# Mutating a nanobody against a Xanthobacter DUF4258 protein

The target was a DUF4258 domain-containing protein from Xanthobacter autotrophicus, and the sequence used may represent just one domain of it.

Target: MTKGPVRLSRHAEVAAREREIERDWIERGIVAPDWEAADDGDPSLRRVYVAVPERGGRILRVVYREDELGVFVVTVFLDRGARRP

Starting nanobody: QVQLVESGGGLVQAGGSLRLSCAASRRTSGIRTMAWFRQAPGKEREFVAKIHLLVDIPTYGDSVKGRFTISRDKGKNTVYLQMDSLKPEDTAVYYCAAARPAARSTRPEGIDYWGQGTQVTVSS

Folding the sequences together gives this model.
């Protein structure tokens, strides 16, 4: 069970493991994203993007909601196709 | 509206320490970052440090890493800047700052609220 102020859903944990996404990159996206976008289906969600130099500059997308404990990460994705608007 | 009030500035010898405080008058929904910037005479405001208010993760400017520590007291809506190993180059007016989205909060243009500033002077 994840305790700190940045907590990952089960889905996000599996995705991070499968794609070898480091927790430090997820935290980087939360505190220093390169850009943000609105979530199409849920206004309570924040969608942030950050380039990951460690992975050839690929773009990490982090979708999270804020709560009383801090941040709850719903999903993560390492996307070669994401483009800055 | 949020009012930011800095305190703790002053004159100190090189190698010394100071602790700045910034009290926010109240919590405004949507504020995500509190930060410190500084401005030396004839220069632009420079990012010093920030802390994300939901996750308590700090970020530092390169010139202060290892010497300055940002922290906060959740119960008092207050952020602190502990400045150690001070150098004459650290002489500046230090501004408390607050921003809603985290993106661009290391740039003055991304700041929503500014304090009045407190002078820090480091003598050689």
């Amino acid at each position: 069970m994840t305790k700190g102020p940045v907590r990952l859903s089960r889905h996000a944990e599996v995705a991070a493991r499968e794609r070898e996404i480091e927790r430090d990159w997820i935290e980087r996206g939360i505190v220093a994203p390169d850009w943000e976008a609105a979530d199409d289906g849920d206004p309570s969600l924040r969608r942030v993007y950050v380039a990951v130099p460690e992975r050839g500059g690929r773009i990490l997308r982090v979708v999270y909601r804020e709560d009383e404990l801090g941040v709850f990460v719903v999903t993560v994705f390492l996307d070669r196709g994401a483009r800055r608007p | 509206q949020v009012q930011l009030v800095e305190s703790g500035g002053g004159l100190v010898q090189a190698g010394g320490s100071l602790r700045l405080s910034c009290a926010a008058s109240r919590r405004t929904s949507g504020i995500r970052t509190m930060a410190w910037f500084r401005q030396a005479p004839g220069k632009e405001r420079e990012f010093v440090a920030k802390i994300h208010l939901l996750v308590d993760i700090p970020t530092y400017g390169d010139s202060v890493k290892g010497r300055f520590t940002i922290s906060r007291d959740k119960g008092k809506n207050t952020v602190y800047l502990q400045m150690d190993s001070l150098k004459p180059e650290d002489t500046a007016v230090y501004y408390c700052a607050a921003a809603r989205p985290a993106a661009r909060s290391t740039r003055p243009e991304g700041i929503d609220y500014w304090g009045q500033g407190t002078q820090v002077t480091v003598s050689s």

The site took in helix residues E27, I30 and V31, strand residues V6, D34, W35, E36, R46, E66, D67 and V71, and loop residues P5, A32, P33 and G70. Numbering runs sequentially along each chain and follows no antibody scheme. All structures and effects described here came from computational prediction, and none was measured.

In the starting 124-residue nanobody, R32 of CDR1 formed a salt bridge with target E66 while lying near the like-charged R46. In CDR2, K50 hydrogen-bonded to the target's V31 backbone, H52 rested on V31, L54 on E66, G70 and V71, V55 on P5, V6 and V71, and I57 on E27 and V31. A102 of CDR3 lay against target P33.

Each trial mutated the template, meaning the best design so far, and was compared with it. Mutated positions always belong to the nanobody, and the residues they contact to the target.

## Trial 1: A103Y

A103Y left predicted binding essentially unchanged. The CDR3 alanine had only grazed P33 and E36, whereas tyrosine lay against P33. Aromatic rings often sit well on proline, but this contact brought no clear gain, and alanine stayed.

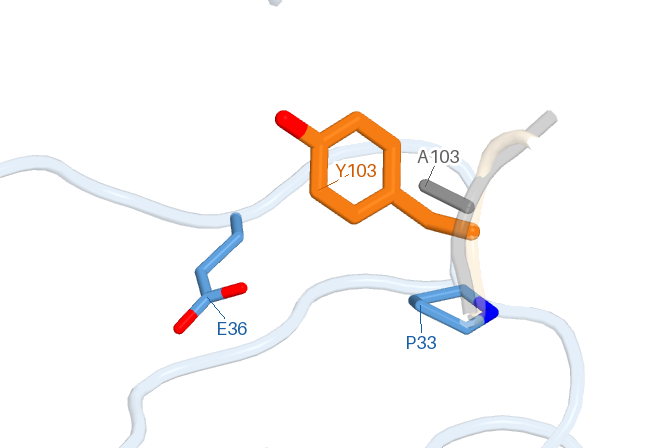
A103Y beside target P33 and E36, with the old side chain gray, the new one orange and target residues blue. In every panel, a dashed line is a polar contact in that particular model; the discussion ignores those that don't recur across predictions.

## Trial 2: K50E + V55L + I57S

With K50E + V55L + I57S, the modelled interface deteriorated. No reliable pose emerged, so the new contacts were unknown. Glutamate could not donate lysine's hydrogen bond to the V31 backbone, leucine added bulk by P5, V6 and V71, and serine removed most of the hydrocarbon facing E27 and V31. Any of these could have mattered, and none was kept.

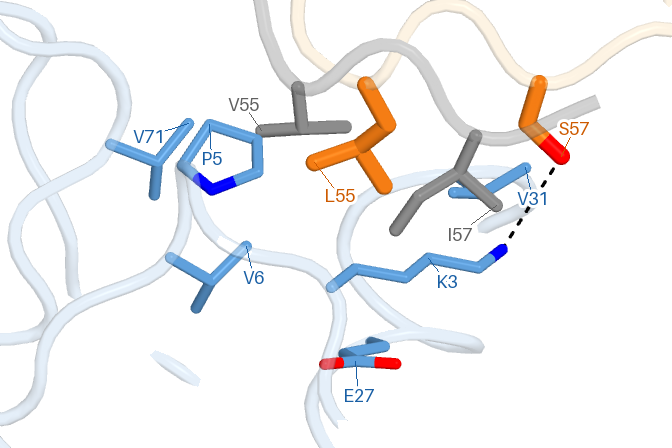
V55L and I57S with target P5, V6, E27, V31 and V71.

## Trial 3: R100K

R100K made no real difference to predicted binding. Neither side chain at this CDR3 position held a lasting contact, and the positive charge was conserved. The template kept arginine.

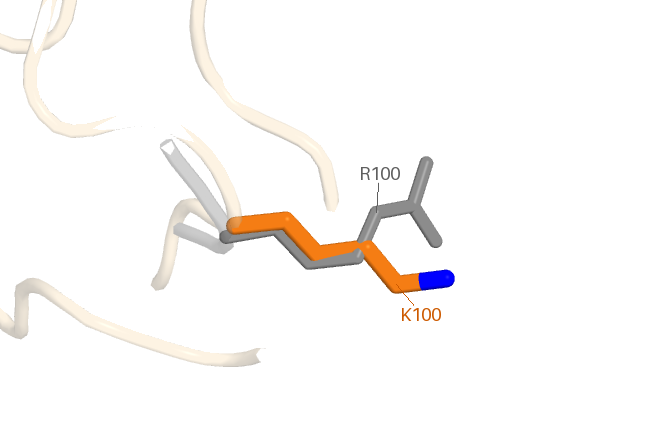
R100K, with no target residue near enough to draw.

## Trial 4: P101T + A103V

P101T + A103V made the modelled interaction much stronger. Proline had scarcely reached E36, but threonine hydrogen-bonded to it. Valine turned alanine's glancing contacts into packing against P33 and W35, a nonpolar surface suited to its branched side chain. Either mutation or both could have driven the gain, and the pair became part of the template.

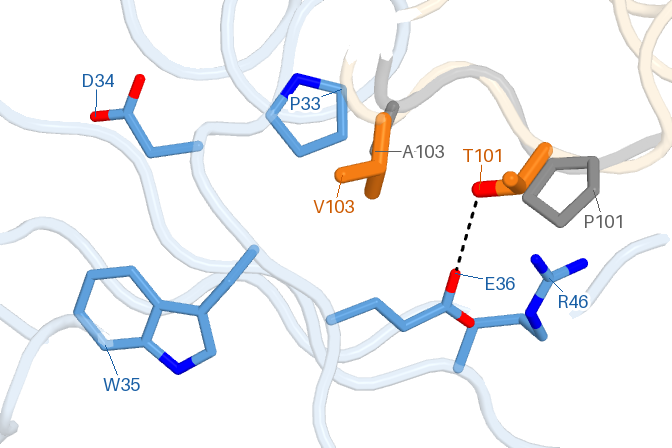
P101T and A103V near target P33, W35 and E36.

## Trial 5: I57Y + R100K

Predicted binding was reduced by I57Y + R100K. Tyrosine kept isoleucine's contact with V31 but lost E27, while lysine now just brushed R46. Since R100K had been neutral on the earlier template, a poorer fit of the ring against the helix was the likelier cause. Both were dropped.

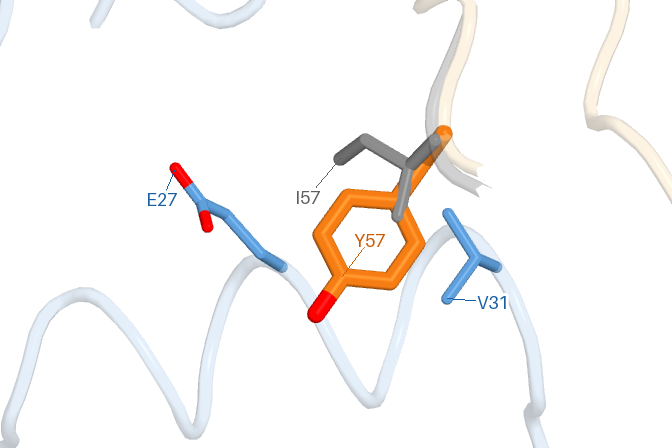
I57Y next to target E27 and V31.

## Trial 6: L53V + L54F + V55T

With L53V + L54F + V55T, the modelled interface improved. Position 53 made no lasting contact before or after. L54 had been resting on E66 and V71, and phenylalanine lay on E66 and G70, plausibly because glycine leaves room for a flat ring. Threonine, close to valine in shape, preserved the contacts with P5, V6 and V71. Nanobody R32 also gained packing against R46. The individual contributions were unresolved, and all three mutations were carried forward.

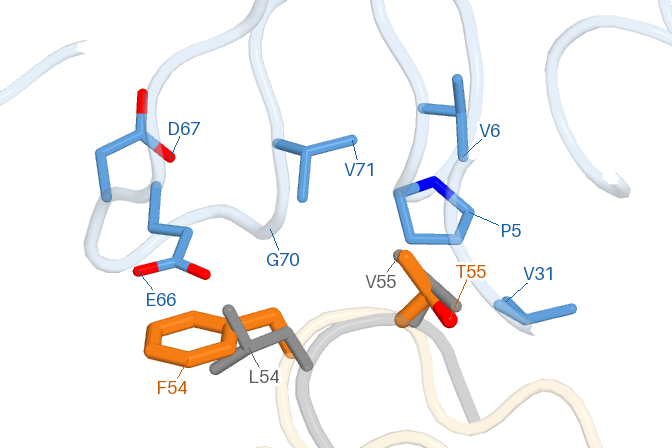
L54F and V55T among target P5, V6, E66, G70 and V71.

## Trial 7: F54L + T101N + V103F

F54L + T101N + V103F made the modelled interaction far weaker. Leucine held E66 but lost G70, and R32 no longer packed against R46. T101 had only a marginal contact with E36 in this template, and asparagine had no stable one. Phenylalanine at 103 kept W35 but traded P33 for D34. With both loops disturbed, no single cause stood out, and the template was retained.

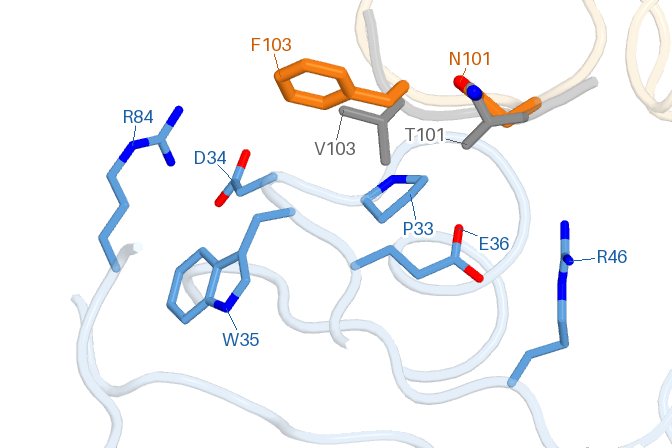
T101N and V103F with target P33, D34, W35 and E36.

## Trial 8: T55W + A102F

After T55W + A102F, the modelled interface deteriorated sharply. The variant could not be placed with confidence. T55 had fitted against P5, V6 and V71, and A102 by now touched V31 as well as P33. Large rings probably crowded one or both spots, and neither was adopted.

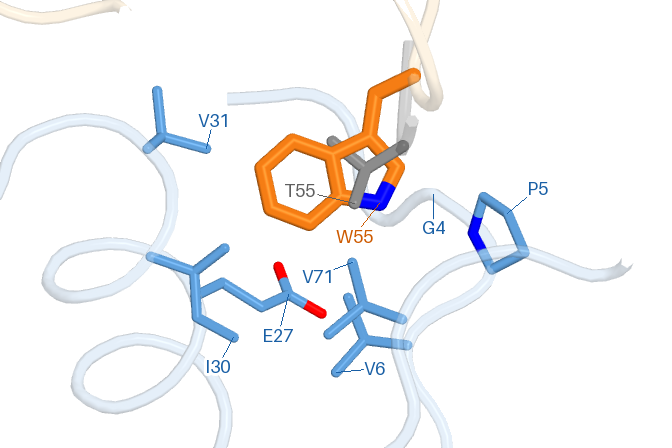
T55W among target P5, V6, I30, V31 and V71.

## Trial 9: R107L

R107L left predicted binding about where it was. Neither residue engaged the target consistently, which may explain why removing this CDR3 charge mattered so little. Arginine remained.

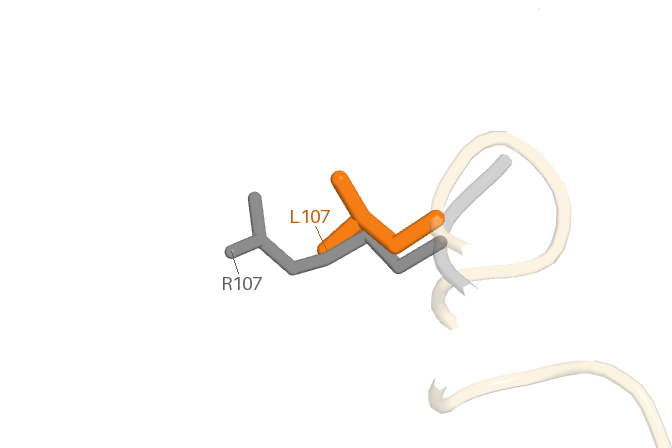
R107L, with no target residue within drawing range.

## Trial 10: V103H

The modelled interaction got weaker with V103H. Histidine hydrogen-bonded to the backbone of P33 and D34 and leaned on D34, but gave up valine's packing against P33 and W35. The new polar contacts apparently did not repay that loss, perhaps because such groups must first shed water. Valine was kept.

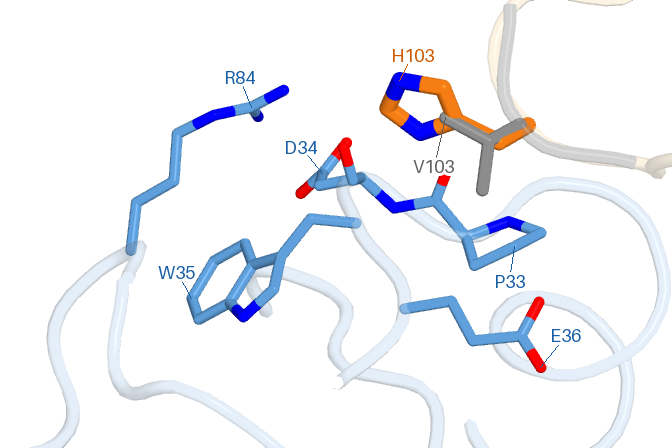
V103H beside target P33, D34 and W35.

## Trial 11: I57V

I57V reduced predicted binding. Both residues lay against E27 and V31, so the contacts alone did not explain it. Valine is one carbon shorter and may have covered the helix less fully. Isoleucine stayed.

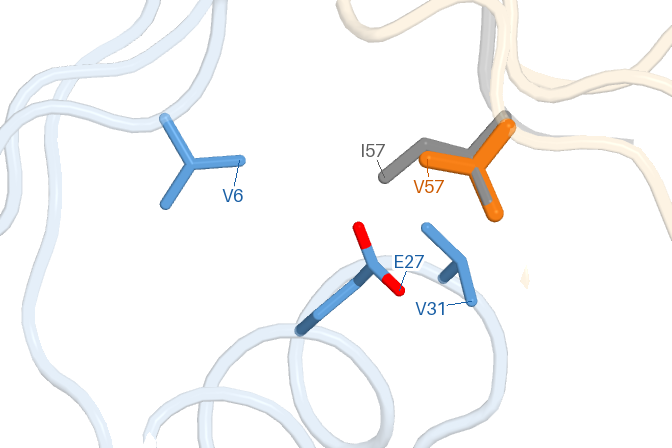
I57V with target V6, E27 and V31.

## Trial 12: K50R + T55I + A102K

Under K50R + T55I + A102K, predicted binding was greatly reduced. There was no dependable pose to inspect. Arginine changed the shape of the group bonding to the V31 backbone, isoleucine enlarged the residue facing P5, V6 and V71, and lysine brought length and charge to nonpolar V31 and P33. Each was a plausible cost, and all were discarded.

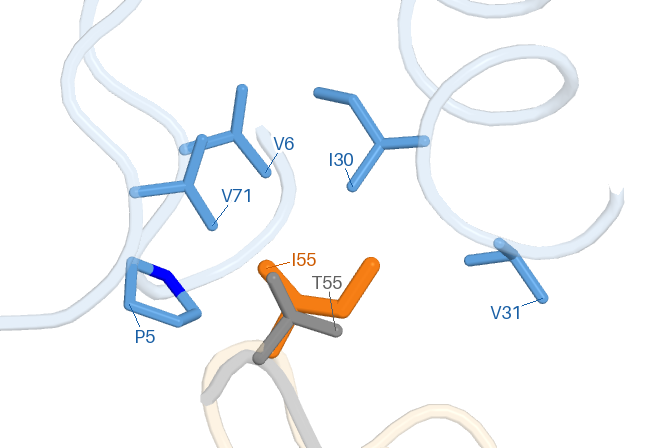
T55I near target P5, V6, I30, V31 and V71.

## Trial 13: R100S

Predicted binding was effectively unchanged by R100S. Arginine and serine each only skimmed R46, suggesting that neither length nor charge counted for much here. The template stood.

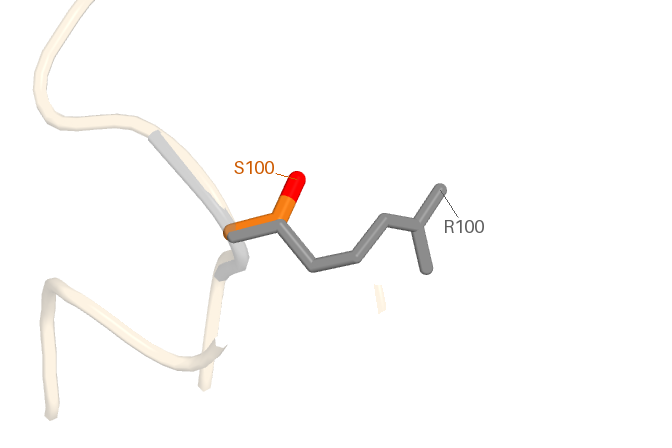
R100S, shown without target residues because none was close enough.

## Trial 14: S105T

S105T improved the modelled interface. Neither residue made a persistent contact with the target, so direct interactions offered no explanation. The branched threonine may have steadied CDR3, though that was conjecture. It joined the template.

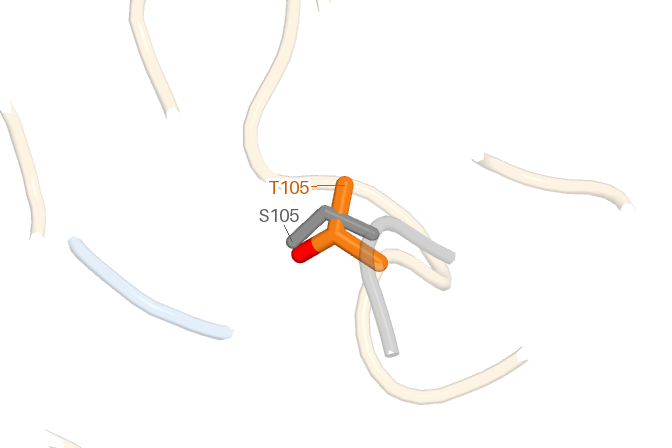
S105T, with no target residue close enough to appear.

## Trial 15: F54G + I57F + A102V

F54G + I57F + A102V left the modelled interaction much weaker. The prediction did not settle on a trustworthy pose. Glycine removed the ring lying on E66 and G70, phenylalanine reshaped the residue facing E27 and V31, and valine added bulk by V31 and P33. Their effects could not be separated, and none was retained.

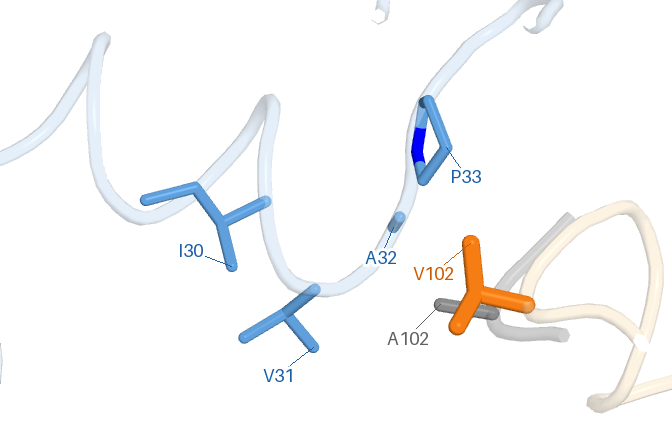
A102V beside target I30, V31, A32 and P33.

## Trial 16: F54Y + R100P + A102L

The modelled interface deteriorated markedly with F54Y + R100P + A102L. Tyrosine still lay on E66 and G70, and leucine on V31 and P33, but the neighbouring V103 lost P33. Proline gave up arginine's faint touch on R46. The larger leucine or proline's backbone constraint may have shifted CDR3, although a cost from tyrosine's hydroxyl could not be excluded. The template did not change.

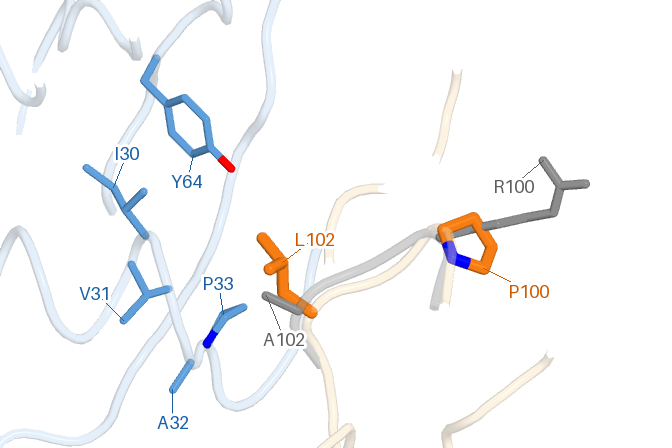
R100P and A102L with target I30, V31, P33 and Y64.

## Trial 17: F54D + V103L

With F54D + V103L, predicted binding was severely reduced. No convincing pose was found. Aspartate replaced the ring on E66 and G70 with a negative charge that E66 would probably repel, and leucine may have overfilled valine's place by P33 and W35. Neither was kept.

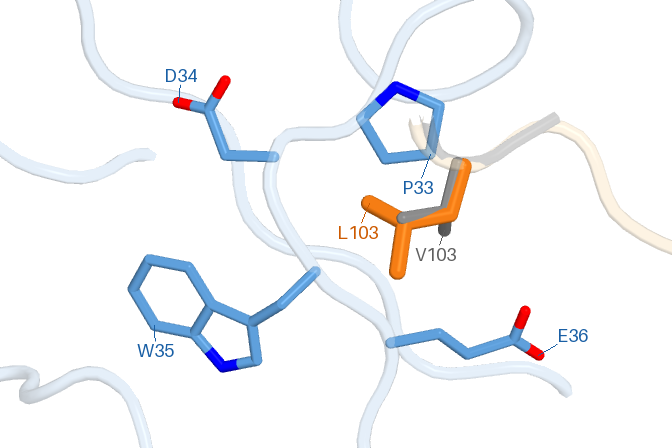
V103L, with the variant laid onto the earlier design's pose, near target P33, D34, W35 and E36.

## Trial 18: F54L + V103S

F54L + V103S made the modelled interaction far weaker. Leucine kept E66 and exchanged G70 for V71, while serine held P33 but lost W35. As in the other F54L variant, R32 stopped packing against R46, hinting that the phenylalanine supported this contact. Either mutation could account for the decline, and the template was retained.

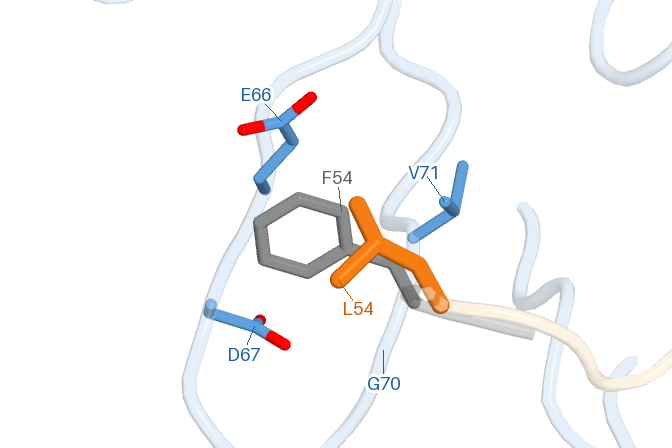
F54L with target E66, D67, G70 and V71.

## The final design

The best design came from trial 14 and carried L53V + L54F + V55T + P101T + A103V + S105T. Its predicted binding was greatly improved over the start, although the modelled interface was only moderately confident.

Final nanobody: QVQLVESGGGLVQAGGSLRLSCAASRRTSGIRTMAWFRQAPGKEREFVAKIHVFTDIPTYGDSVKGRFTISRDKGKNTVYLQMDSLKPEDTAVYYCAAARTAVRTTRPEGIDYWGQGTQVTVSS

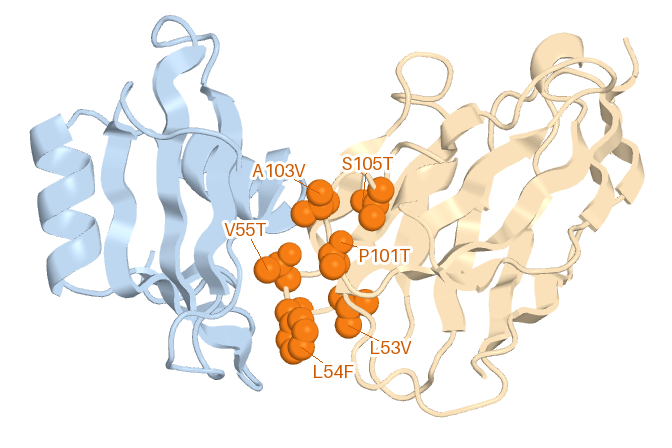
The final complex, with the target pale blue, the nanobody pale orange and side chains differing from the start as orange spheres.

## What this target wants from a binder

The predictions favored close packing along V31, P33 and W35. Nanobody position 103 did best with the compact, nonpolar valine, and position 57 with isoleucine against E27 and V31. Each lost ground to a single substitution, histidine and valine respectively. Alanine was favored at 102, though larger residues were only tried alongside other mutations.

On the neighbouring patch, the favored combination placed phenylalanine at 54 over E66 and G70, and the small, branched threonine at 55 against P5, V6 and V71. R32 supplied a positive partner for E66, K50 a hydrogen-bond donor for the V31 backbone, and H52 further packing on V31. R32 and H52 were never varied, and K50 never alone. Threonine at 101 offered an inconsistent hydrogen bond to E36, while threonine at 105 helped without lasting contact. Position 100 tolerated lysine or serine, and 107 tolerated leucine.

The predictions argued against extra bulk at 55 and 102, an acid facing E66, and trading the packing on P33 and W35 for backbone hydrogen bonds. The first two warnings rested on combined mutations and were correspondingly less certain.